Swaps in a minibinder against bacterial DNA polymerase subunit beta

The binder covers a surface of bacterial DNA polymerase subunit beta made of an N-terminal helix with exposed hydrophobic side chains, a second helix rich in arginine, and the loops beside them. The binder is a helical miniprotein of 94 residues. Every structure and every effect on binding described here comes from computation, with no experiment behind it.

Target sequence: MKSLISISKKIWEERKKYFENYLEHGEKIKRIARDLLSDDLKVLIFGSVVRGDWNANSDIDVLIVSEKFSSNWEENRWVRTHIKRSIGSLSPFQIHLASVEEYESWWKRFVEKNCVEV

Starting binder: SKEEDEQMFDLLVKEIAYLIIAMKARGVDVDKDDASKLYSKVYKAFKEEGIEEESFETKGKELLKELEEDEELKELAEDDEFKEKAEELAELID

The predicted pose of the binder on its target:
């Protein structure tokens, strides 16, 4: 086996572990977010990982709901990148941030059937 | 299987794009000829193993363009874990 193929297989196998252990990672995300925001926030995981039809190229979608999220893109971006670094910069996690109002008005109905609250 | 081969292939395309971004973030001048050489080496290696993906170079170039505009990725590219993986991959490609 060529070394490029073996590296590709390692990347693929390491990435699958995130999906196989997504709840453990979700709990870590919640702890980090609570520490960062000092808030009693909601964390939901949704999409293919919850349905069980994921593959290694999928994203793991995570919604974080807090009254402290704003329309300030720089603050929100910093929160996402800080959390992403803590769980793995190359991990498949896709972090979505929502205010409570954004959650109640439209996120809730898009995730409610296929999500897990952490 | 073919499906698993495609997944491994697509992930490697993504990892190469991240490597290039990490090199640029560290001040290494990576032009589009260098990027094309990296993708061509990977395509050739996979083709020799019977894994043929005609759109590989196109996928890589398109992904790189998208990722070069991603400010969150640029910040993540400075992370030590990211740098270590990118350096490992770069040694094997060279």
């Amino acid at each position: 086996m060529k070394s490029l193929i073996s590296i590709s297989k390692k990347i693929w196998e390491e990435r699958k572990k995130y999906f196989e252990n997504y709840l453990e990672h979700g709990e870590k995300i919640k702890r980090i977010a609570r520490d960062l925001l000092s808030d009693d926030l909601k964390v939901l995981i949704f999409g293919s990982v919850v349905r069980g039809d994921w593959n290694a190229n999928s994203d793991i979608d995570v919604l974080i709901v807090s009254e402290k999220f704003s329309s300030n893109w720089e603050e929100n971006r910093w929160v996402r990148t800080h959390i992403k670094r803590s769980i793995g910069s190359l991990s498949p996690f896709q972090i979505h941030l929502a205010s409570v109002e954004e959650y109640e008005s439209w996120w809730k109905r898009f995730v409610e059937k296929n999500c897990v609250e952490v | 299987s073919k499906e698993e081969d495609e997944q491994m292939f697509d992930l490697l395309v993504k990892e190469i794009a991240y490597l290039i971004i990490a090199m640029k973030a560290r001040g290494v001048d990576v032009d589009k000829d260098d990027a094309s050489k990296l993708y061509s080496k990977v395509y050739k290696a996979f083709k020799e193993e019977g894994i043929e993906e005609e759109s590989f170079e196109t996928k890589g170039k398109e992904l790189l363009k998208e990722l070069e505009e991603d400010e969150e990725l640029k910040e993540l590219a400075e992370d030590d874990e990211f740098k270590e993986k990118a350096e490992e991959l770069a040694e094997l490609i060279d």

At the start, binder helix 1 lies along target S8, I11 and W12, and helix 2 meets target L4 and I5. Helix 4 faces the basic stretch from target R77 to R85, and helix 5 covers target I7, S89 and L90. All swaps are in the binder, each made on the best design so far, called the working design.

M8->H/K14->L/E15->M/K41->W is predicted to be very harmful. In the starting design, M8 rests against target S8, K9 and W12, K14 is near target R15, E15 touches target I11, and K41 grazes target L4. The variant has no reliable placement on the target, and the blame cannot be divided among its swaps.

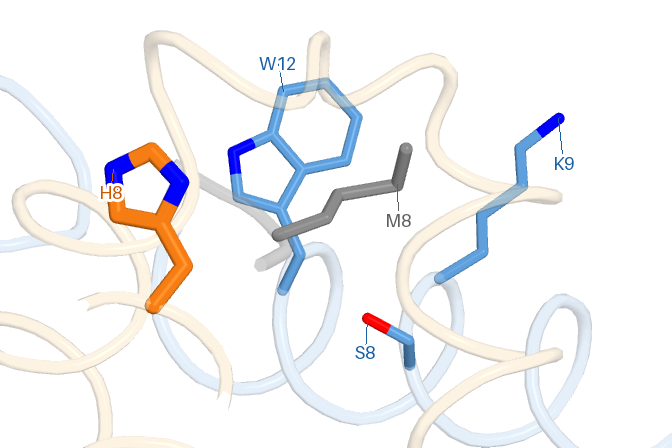
M8->H laid onto the earlier pose, with the old side chain gray, the new one orange, and target S8, K9 and W12 blue. Each close-up shows one of several predicted models, with close polar atoms joined by dashes; the text goes by what most predictions agree on, which may be fewer bonds.

E72->Q, in helix 4, is predicted to be harmless but brings no gain, so it is not kept. The glutamate lies against target R77, R80 and T81 and forms a salt bridge with R80, whereas glutamine only touches R80. Binder E75 also loses its salt bridge to target R77, while binder D10 gains a hydrogen bond to target N57, which may offset the losses.

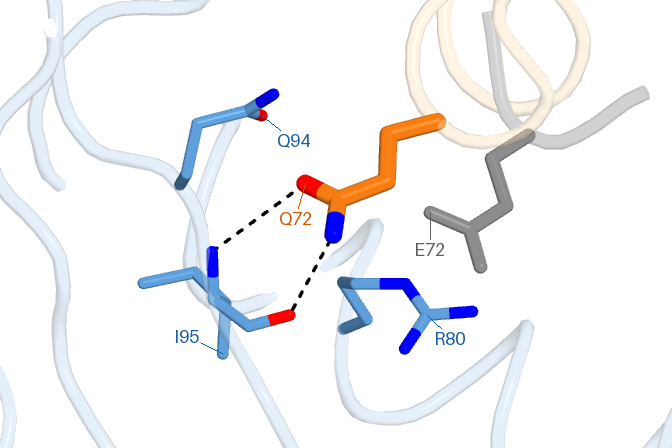
E72->Q with target R80, Q94 and I95, the old binder laid onto the new pose.

With Q7->E in helix 1, predicted affinity is higher, and this becomes the working design. Both side chains hydrogen-bond to target W12 and touch target N55, and the glutamate actually loses a bond to the backbone of target A56. The contacts do not explain the gain, though an added negative charge may suit so basic a target.

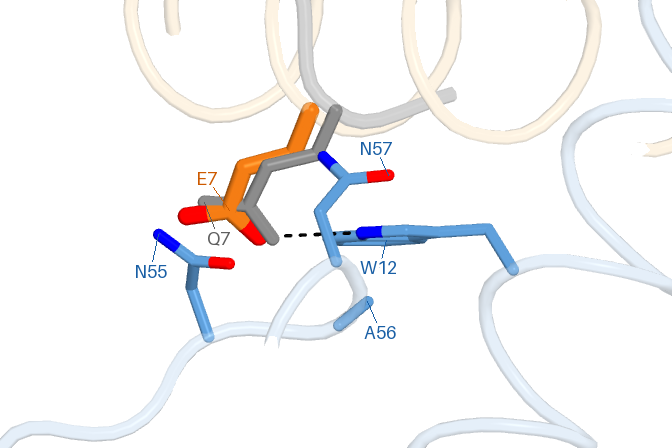
Q7->E beside target W12, N55, A56 and N57.

E72->K gives a much lower predicted affinity. The glutamate pairs with target R80, close to target R77, and with lysine there the complex cannot be modelled with confidence. Repulsion from these arginines is a likely cause, since neutral glutamine is tolerated.

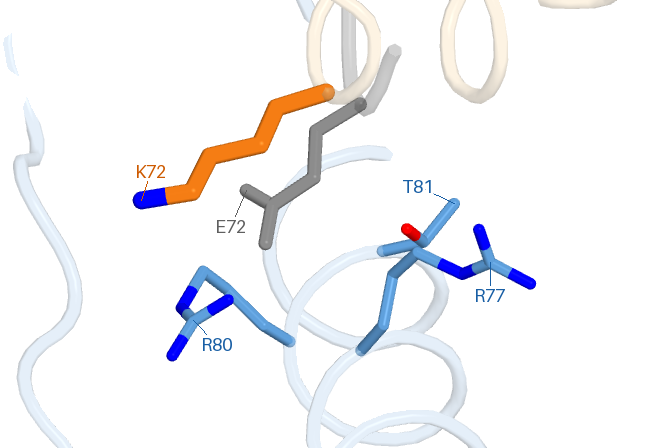
E72->K beside target R77, R80 and T81.

L76->Y, also in helix 4, is predicted to be strongly harmful. Leucine fits among target T81, K84, R85 and S89, where the long basic side chains offer aliphatic stems to lean on. The variant finds no dependable pose, perhaps because the rigid ring is too large for that space.

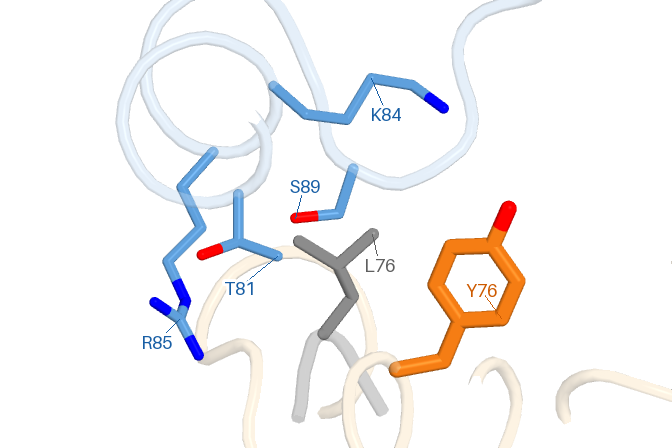
L76->Y laid onto the earlier pose, with target T81, K84, R85 and S89.

For M8->L/K14->R/Y18->F/D79->E, predicted affinity is far lower. Beforehand, M8 and K14 face the target's N-terminal helix, Y18 leans on target L90, and loop residue D79 just reaches target R85 and S89. Each swap is conservative, yet together they leave the binding mode uncertain, and none can be singled out.

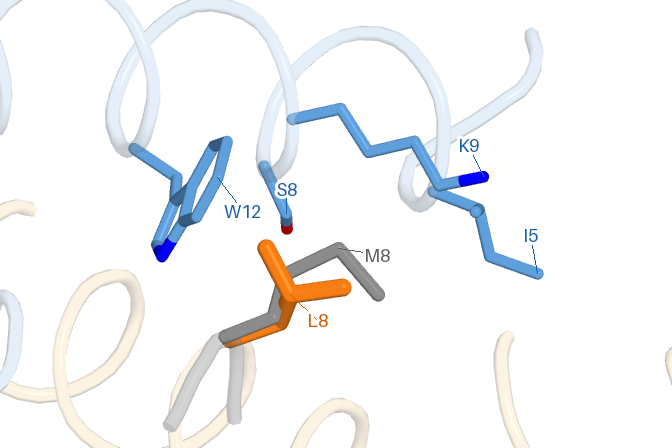
M8->L beside target I5, S8, K9 and W12.

K85->M, in helix 5, is predicted to be harmful. Both side chains lie against target L90, and the variant even adds a salt bridge from binder E88 to target K10 and a contact from binder L92 to target K2. These contacts leave the loss unexplained, and lysine stays.

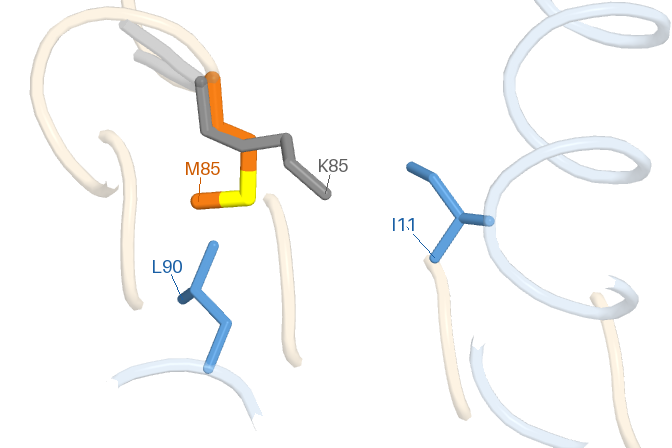
K85->M beside target I11 and L90.

K14->N, in helix 1, lowers predicted affinity sharply. The lysine sits close to the like charge of target R15, so a neutral residue might look attractive, yet the variant has no trustworthy pose. Lysine's reach or charge may offer something that outweighs the apparent repulsion.

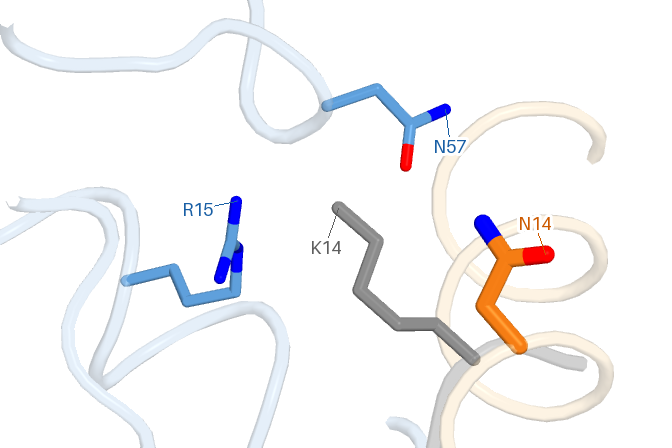
K14->N beside target R15 and N57.

F46->L, in helix 2, is predicted to be very helpful and enters the working design. Phenylalanine touches target L4, I5 and S8, and leucine only L4, but the neighbors adjust. Binder A45 now meets target L4, and binder E49 reaches target S3 and bonds to the backbone of L4, while binder V42 and E81 lose contact with target L4 and G88, respectively. The smaller side chain may let helix 2 settle better against the start of the target helix.

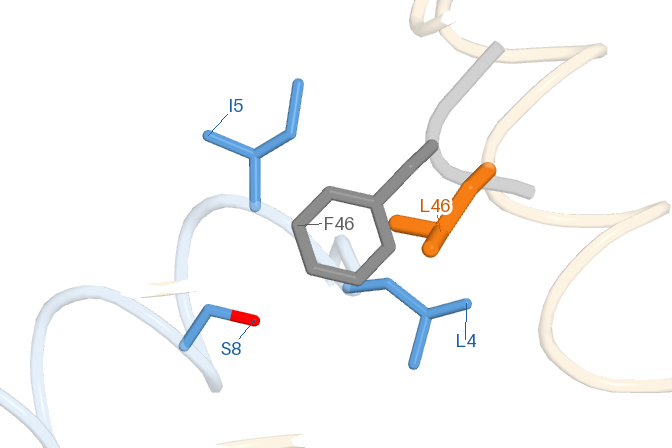
F46->L beside target L4, I5 and S8.

Predicted affinity is much lower with F82->I in helix 5. The ring covers target S89 and L90, whereas isoleucine makes no lasting contact with the target, and binder A45 also leaves target L4. The shorter, branched side chain seems unable to reach the loop.

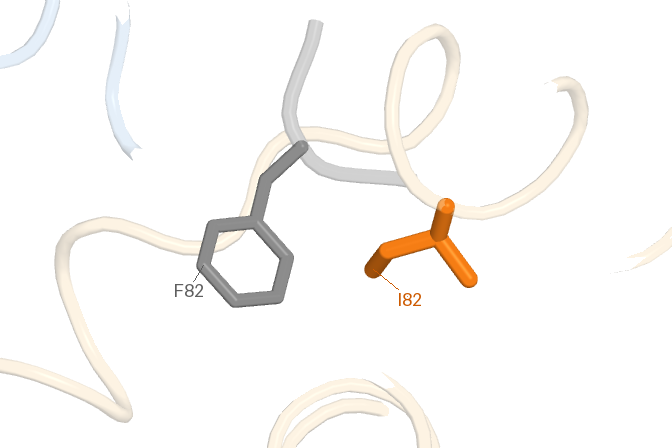
F82->I, with the old binder laid onto the new pose.

E49->Q, in helix 2, is predicted to be harmful. The glutamate hydrogen-bonds to target S3 and to the backbone of target L4 and I5. Glutamine holds on to I5 alone, and binder A45 loses target L4. The first turn of a helix has free backbone NH groups and a partial positive charge, so a carboxylate probably caps it better than an amide.

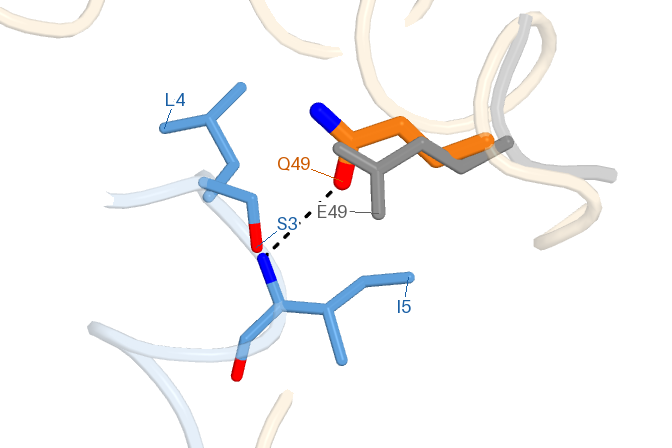
E49->Q beside target S3, L4 and I5.

E15->D/L46->F/E49->D/F82->L leaves predicted affinity far lower. The design shortens the side chains that meet target I11, the start of the target helix and target S89 and L90, and it reverses the helpful swap at binder position 46. With no credible pose, the share of each swap is unknown.

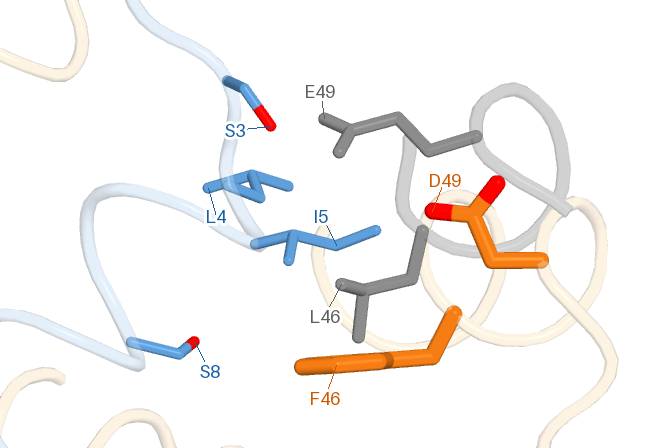
E49->D and L46->F laid onto the earlier pose, with target S3, L4, I5 and S8.

On its own, E49->D is predicted to be harmful. Aspartate still touches target I5 but makes none of glutamate's hydrogen bonds, and binder A45 again parts from target L4. Together with the glutamine result, this suggests that the cap needs both charge and length.

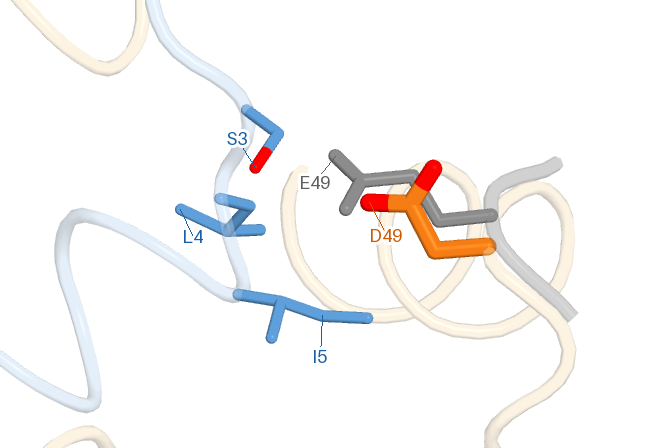
E49->D beside target S3, L4 and I5.

Y18->I/E72->Q/L76->V/L92->A is predicted to be helpful, and all four swaps are carried forward. Residue 72 gives up its salt bridge to target R80 and its contacts with target R77 and T81. As glutamine it still touches R80, and it hydrogen-bonds to Q94 and the backbone of I95 on a target strand.

Binder V76 keeps leucine's partners, A92 touches target L4 as well as I7, and I18 only brushes target L90. Elsewhere, binder E7 gains contact with target W12 and A56, while binder A45 loses target L4. The bonds to the strand are a plausible source of the gain, but no swap can take the credit, and E72->Q alone made no difference earlier.

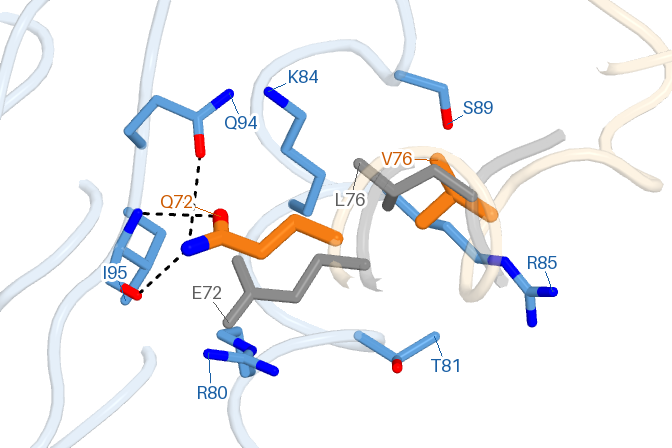
E72->Q and L76->V with target R80, T81, K84, R85, S89, Q94 and I95, the old binder laid onto the new pose.

L11->A, in helix 1, gives a higher predicted affinity and is kept. Alanine loses leucine's contact with target R15 but retains target I11 and W12, along with the bond from its own backbone to target N57. Binder F9, L12 and I18 gain contacts with target I5, S8 and L90, respectively, although hydrogen bonds from binder M8 to target S8 and binder E81 to target S89 disappear. Less bulk may allow the helix to lie closer.

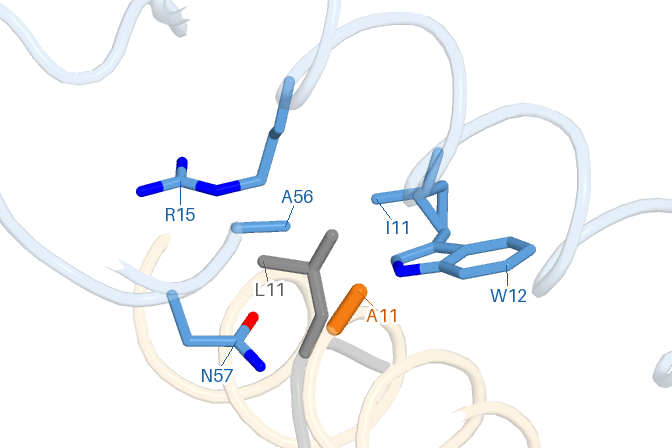
L11->A beside target I11, W12, R15, A56 and N57.

Q72->E is predicted to be very harmful, so glutamine stays. The amide lies against target R80, Q94 and I95 and bonds to the I95 backbone, while the glutamate variant cannot be placed reliably. Glutamine may be donating a hydrogen bond that a carboxylate cannot. Because the two were interchangeable in the starting design, the preference appears to depend on the swaps made since.

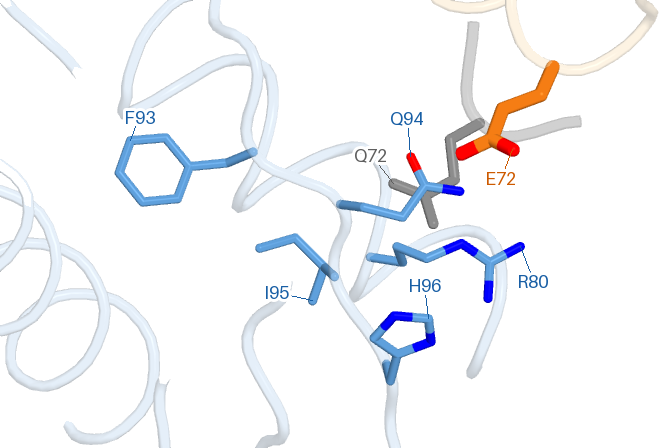
Q72->E beside target R80, F93, Q94, I95 and H96.

The best design overall carries Q7->E/L11->A/Y18->I/F46->L/E72->Q/L76->V/L92->A. Its modelled interface is confident, and its predicted affinity is much higher than that of the starting design.

Final binder: SKEEDEEMFDALVKEIAILIIAMKARGVDVDKDDASKLYSKVYKALKEEGIEEESFETKGKELLKELEEDEQLKEVAEDDEFKEKAEELAEAID

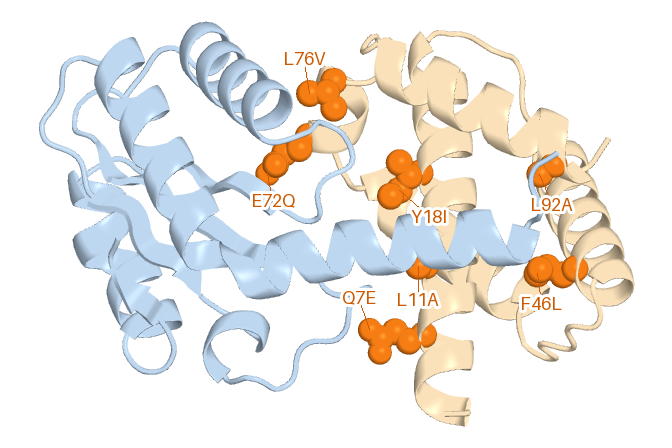
The whole final complex, with the target pale blue, the binder pale orange, and side chains that differ from the start as orange spheres.

Along the target's N-terminal helix, the predictions favor modest hydrophobic side chains and well-placed acids. That means alanine at binder position 11 against target I11 and W12, leucine at 46 against target L4, glutamate at 7 bonding to target W12, and glutamate at 49 capping the helix. They also favor keeping binder K14, which in the final model pairs with target D59 and bonds to the backbone of target N57.

Across the rest of the site, they favor binder F82 and K85 over target L90, a compact aliphatic residue at 76, and, in the final setting, glutamine at 72 reaching the target strand. They argue against lysine at 72, tyrosine at 76, isoleucine at 82, methionine at 85, asparagine at 14, and a shorter or neutral residue at 49.